The target is an SgcJ/EcaC family oxidoreductase from Streptomyces: MPDPEALHRSLLASWNARDAAGFAGHFTEDGTSIGFDGSTVLGREAIEEHLTGIFDDHDPAAYVALVREIRPLGADSALLRADAGMVPPGGTDIEPAANAVQSLVAVRDGAADRWRIALFQNTPAAFHGDPEAADDLTRELREALRAEQL

The starting design is a 72-residue minibinder: MRRRPFTERDAGELDVQLAAGALMVYGPKAALEHLRRAIRRQERLGEEDAEILAEAIDEMVGILDRYERLRR

The binder's first helix lies across the target's F36, P124 and A97, and reaches W15, M86 and I54 at its far end. Its third helix meets the target loop running from P88 to E95, while its N-terminal end rests against the target's H128.

Every structure and every effect on binding described here is computed, not measured. Each candidate is compared with the parent sequence, meaning the best design up to that point.

## Candidate 1: R4->V + Y67->W

R4, in the binder's opening loop, rests on the target's H128. Y67, in the third helix, touches the target's P89 and hydrogen bonds to the backbone of D59.

The variant shows essentially unchanged predicted binding, so the parent stays. V4 meets the target's H128 and G129, while W67 keeps P89 and swaps the hydrogen bond for contact with H58. These exchanges may roughly cancel.

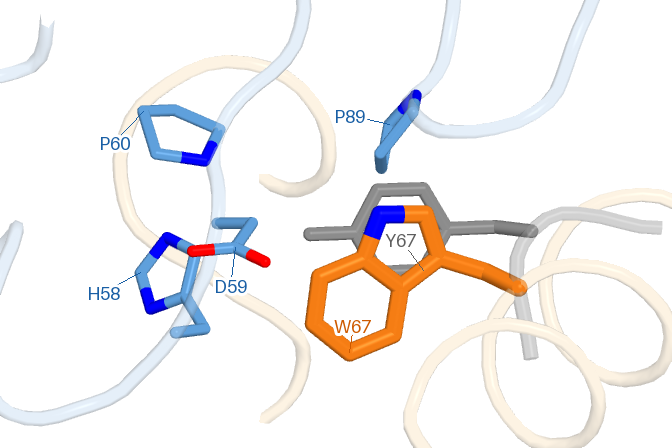
Y67->W beside the target's H58, D59, P60 and P89, with the old side chain gray, the new one orange and target residues blue. Only one of the repeated predictions is pictured each time, with dashes for its possible hydrogen bonds; the text goes by what most predictions agree on, which may be fewer bonds.

## Candidate 2: D10->E + G21->H + Y26->R

All three sit in the first helix. D10 hydrogen bonds to the target's H128, G21 only grazes F36, A97 and A98, and Y26 touches I54 and hydrogen bonds to S39 and, through its backbone, H58.

The predicted outcome is a gain of affinity, and this becomes the parent sequence. E10 lets go of H128, but H21 fills space against the target's F36, A98, A100 and P124 and hydrogen bonds to the N99 backbone. R26 keeps the tyrosine's partners, adding F36 and a salt bridge to D37. Fuller packing and charge pairing are both plausible causes, though neither is isolated.

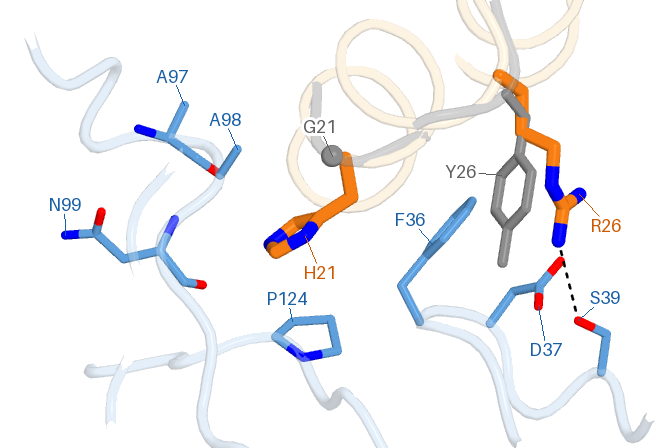
Y26->R and G21->H among the target's F36, D37, S39, A98, N99 and P124.

## Candidate 3: H21->D + G27->Q

H21 occupies the patch by the target's F36 and A98. G27, in the turn after the first helix, just brushes the target's H58.

This variant is modelled as a far worse binder than the parent, and no reliable pose emerges. Aspartate would bury a charge on a largely nonpolar surface, and glutamine may strain a turn that suits glycine. Either could be responsible.

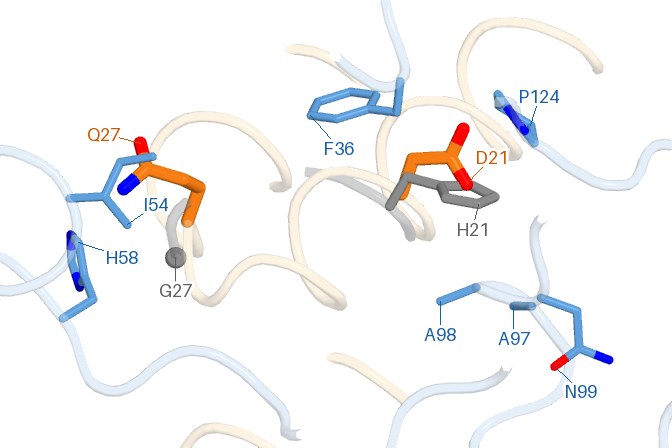
H21->D and G27->Q overlaid on the parent's pose, near the target's F36, H58, A98 and N99.

## Candidate 4: H21->F + R26->W

H21 hydrogen bonds to the target's N99 backbone, and R26 pairs with its D37. Both touch F36.

The thing to know about this pair is that it greatly weakens the predicted interaction, leaving the binder's placement uncertain. The two large rings may crowd each other around F36, and neither can form the salt bridge.

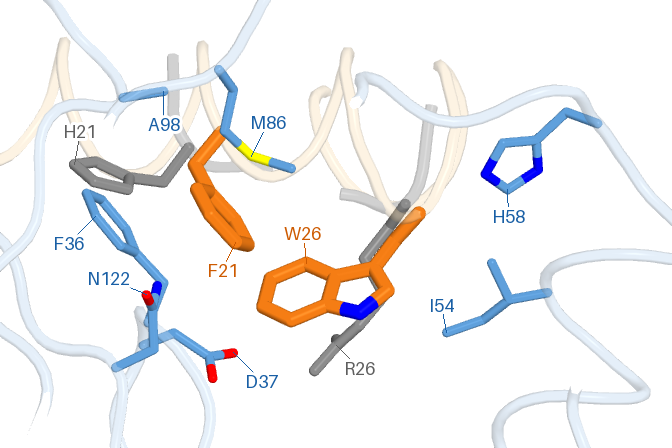
H21->F and R26->W with the target's F36, D37, I54, M86 and N122.

## Candidate 5: R71->F

R71, at the end of the third helix, makes only glancing contact with the target's P89.

For computed binding, the result is a loss relative to the parent. F71 does settle on P89, as aromatic rings often do on proline, but the binder's H21 loses N99 and P124 and its A22 leaves F36. Other contacts appear, so the interface seems to shift, with no clear reason for the net loss.

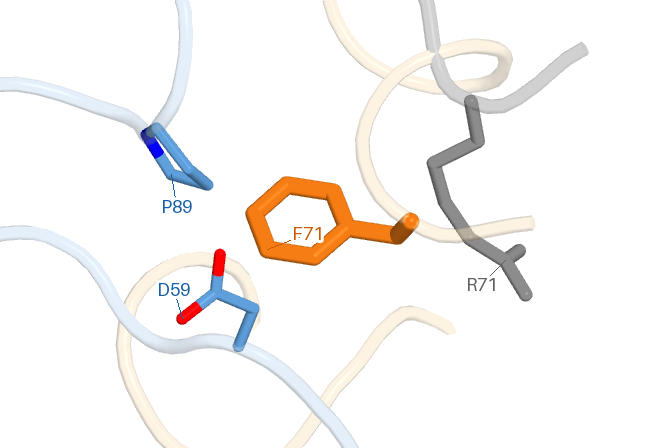
R71->F near the target's D59 and P89, with the parent overlaid on the new pose.

## Candidate 6: H21->L

Here the histidine changes alone, with its contacts to the target's F36, A98, N99, A100 and P124 at stake.

The modelled hold on the target is looser. L21 keeps F36, A98 and P124 but loses A100 and the N99 hydrogen bond. A flat, polar ring apparently fits here better than a branched hydrocarbon.

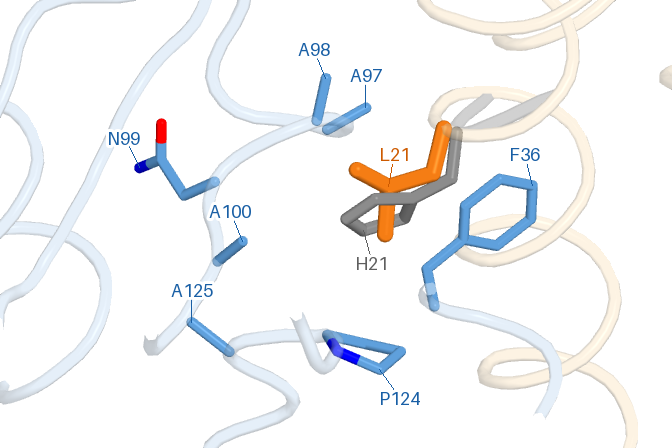
H21->L beside the target's F36, A98, N99, A100 and P124.

## Candidate 7: E8->A + G46->D + D65->E

These positions lie in the first helix, a loop and the third helix, respectively. None has a lasting contact with the target.

The variant shows poorer predicted binding. The new residues also stay clear of the target, yet the binder's H21 loses N99 and P124, and its A22 loses F36. Any effect is presumably indirect, perhaps through the binder's own shape.

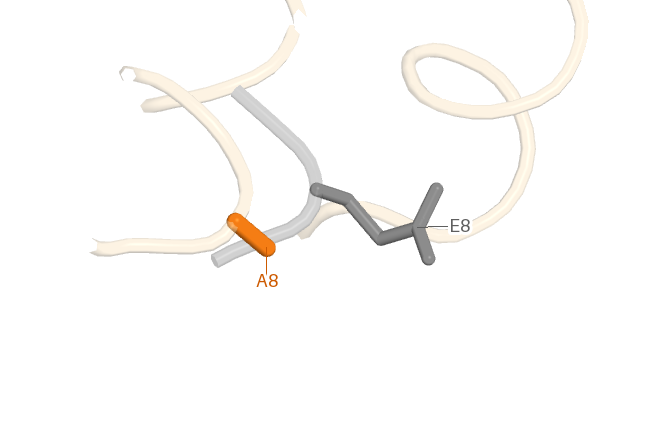
E8->A, with no target residue close enough to draw.

## Candidate 8: P28->L + R66->A + L70->I

P28 starts the second helix and skims the target's H58. In the third helix, R66 forms a salt bridge with the target's E95, and L70 lies against G90 and G91.

The prediction is a large loss of affinity, with no dependable pose. Alanine cannot pair with E95, which is one likely cost, but removing the proline or changing the branching at position 70 could matter too.

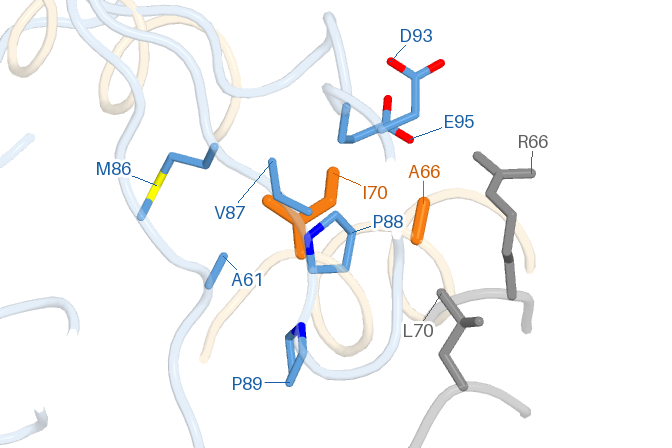
L70->I and R66->A overlaid on the parent's pose, near the target's P88, P89 and E95.

## Candidate 9: Q17->N + H21->Y + Y67->M

Q17, in the first helix, contacts the target's P124 and A126. H21 sits on F36, and Y67 on P89.

This candidate is expected to bind far worse than the parent. The shorter N17 hardly reaches the target, while M67 touches P88 and P89. Y21 extends to the target's M86 and hydrogen bonds to its Y63 and N122. Those new bonds do not rescue the design, perhaps because the longer ring or the lost reach at position 17 unsettles the helix.

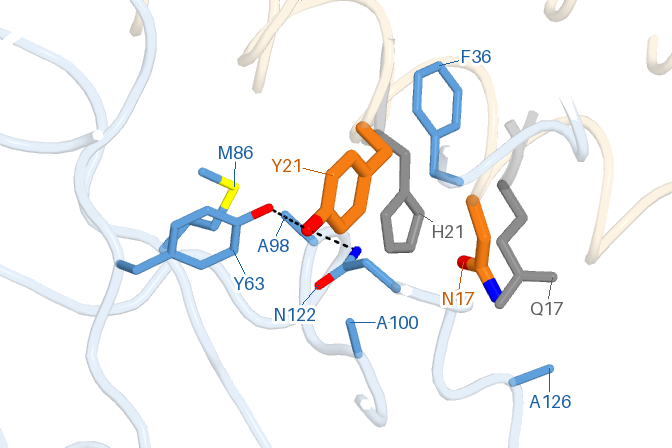
H21->Y and Q17->N with the target's F36, Y63, M86, N122 and A126.

## Candidate 10: E13->M

E13 is in the first helix and has no stable partner on the target.

The substitution leaves the predicted interaction about where it was, and is not kept. M13 finds no partner either, so the added hydrophobic surface probably goes unused.

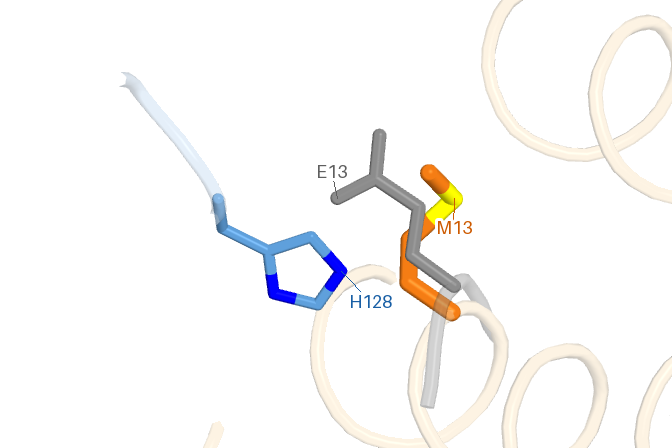
E13->M and the target's H128.

## Candidate 11: E8->A

Position 8, which sits off the interface, now changes by itself.

In predicted binding, the result is a gain over the parent, and A8 is carried forward. It still touches nothing on the target. The binder's Q17 gains F36 and its V25 gains I54, while H21 gives up A98, P124 and the N99 hydrogen bond, so that bond looks dispensable.

Alanine may steady the start of the helix, though the contacts do not settle the cause. Candidate 7's loss now points to G46->D, D65->E or the combination.

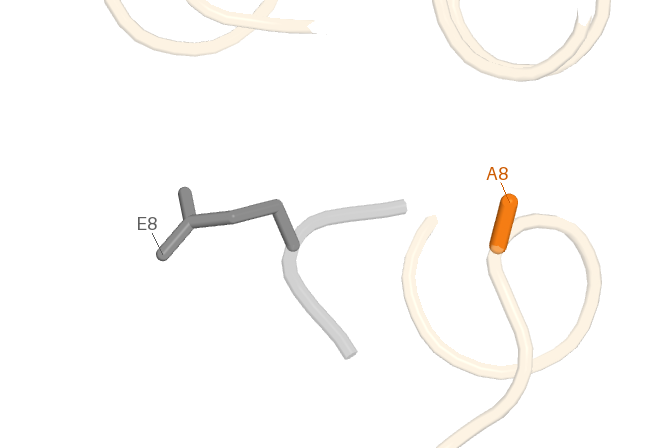
E8->A with the parent overlaid on the new pose and no target residue in range.

## Candidate 12: G27->D + I63->V + L70->Q

G27 lies at the edge of the target's H58. From the third helix, I63 leans on the target's E95, and L70 on P88 and G91.

The computed hold on the target is much looser. None of the new residues keeps a contact, and the binder's V25 comes away from I54 and M86. A shorter side chain at 63 and a polar one at 70 probably release the third helix, although the turn may also suffer without its glycine.

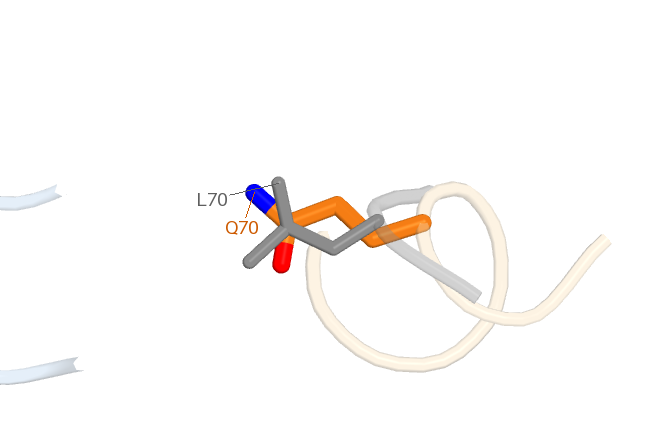
L70->Q with the parent overlaid on the new pose and no target residue in range.

## Candidate 13: V16->A + R26->E

V16, in the first helix, lightly touches the target's A97. R26 rests on I54, its earlier salt bridge no longer evident in this parent.

The variant shows much poorer predicted binding. A16 loses contact, and although E26 still reaches I54, the binder's A20 leaves A97 and its V25 leaves I54. Reversing the charge near the target's acidic D37 is a plausible cause, but the smaller residue at 16 may contribute.

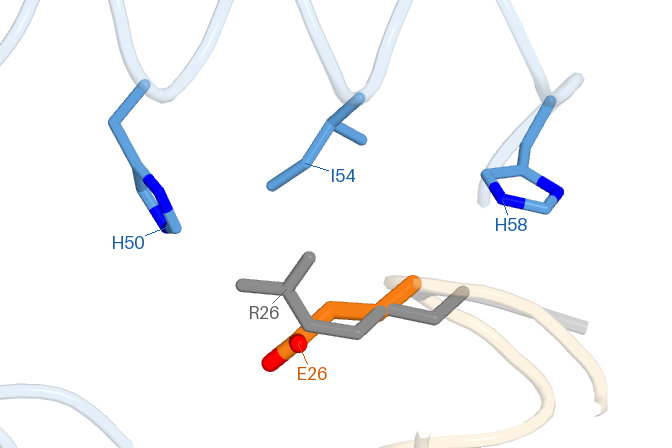
R26->E near the target's H50, I54 and H58.

## Candidate 14: R4->Y + A19->M

Neither R4, in the opening loop, nor A19, in the first helix, holds a contact with the target in this parent.

The predicted outcome is higher affinity, and both substitutions join the parent sequence. Y4 and M19 also remain off the target, so contacts do not explain the gain. Better packing within the binder is one possibility.

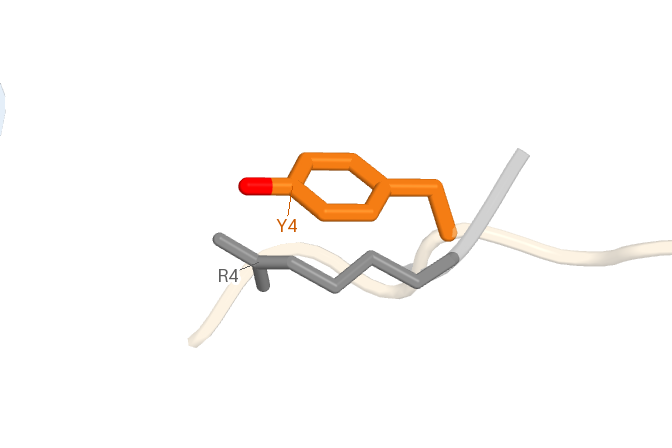
R4->Y, with no target residue close enough to draw.

## Candidate 15: E10->L + I63->E

E10 is only loosely associated with the target's H128, while I63 presses against its E95.

This variant is computed to be a far worse binder than the parent, with no trustworthy pose. E63 would put one negative charge beside another, making repulsion a reasonable suspect, though E10->L cannot be excluded.

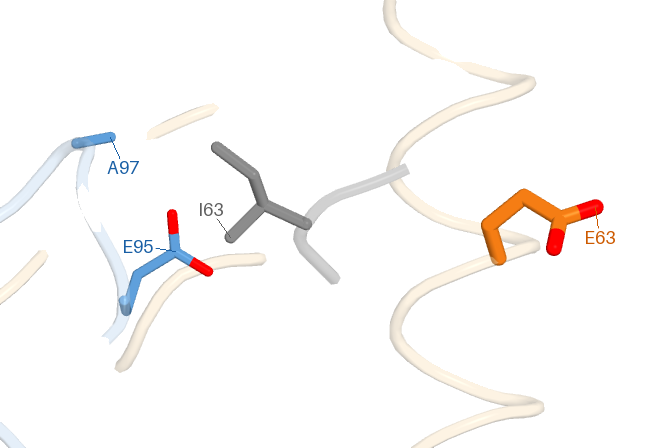
I63->E overlaid on the parent's pose, beside the target's E95 and A97.

## Candidate 16: H21->V + V25->N + I63->R

H21 lies on the target's F36, V25 nestles among W15, I54 and M86, and I63 contacts E95.

Together these substitutions sharply weaken the predicted interaction, and the binder finds no convincing placement. Asparagine brings a polar amide into a greasy pocket, and valine covers less than histidine. R63 could in principle pair with E95, but any such benefit fails to offset the damage.

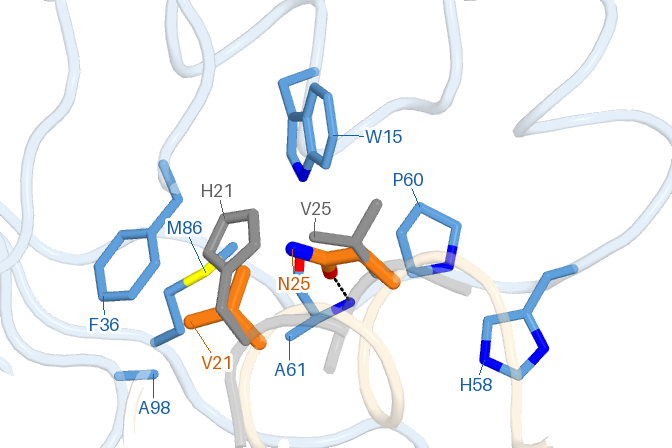
V25->N and H21->V among the target's W15, F36, H58, M86 and A98.

## What the target wants

The best design overall is candidate 14, carrying R4->Y + E8->A + D10->E + A19->M + G21->H + Y26->R. It is predicted to bind far better than the starting design, with a confidently modelled interface.

Its sequence is: MRRYPFTAREAGELDVQLMAHALMVRGPKAALEHLRRAIRRQERLGEEDAEILAEAIDEMVGILDRYERLRR

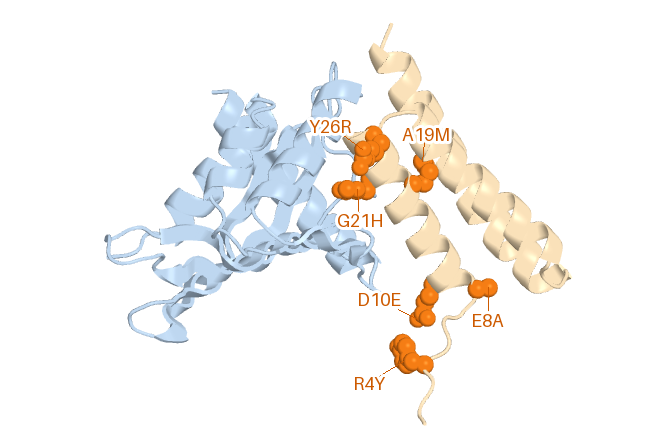
The final complex, with the target pale blue, the binder pale orange and side chains that differ from the start as orange spheres.

The predictions favor a first helix that surrounds the target's F36 with Q17, L18 and H21, and sets the small A20 against A97. Q17 also reaches the target's A125 backbone. Histidine does best among the residues tried at 21, though only leucine is compared in isolation. The binder's M24 and V25 supply the nonpolar core: M24 meets the target's M86 and P88 and pairs backbone to backbone with A61, while V25 fits among W15, I54 and M86. Arginine at 26 lies along the target's I54.

On the third helix, the predictions favor nonpolar I63 and positive R66 beside the target's E95, Y67 hydrogen bonding to H58, and L70 against P88 and G91. Away from the interface, they favor A8 and the pair Y4 and M19.

The changes to avoid, judging mostly from combined substitutions, are acids at binder positions 21, 26 and 63, larger rings at 21 and 26, polar residues at 25 and 70, and the loss of G27 or R66.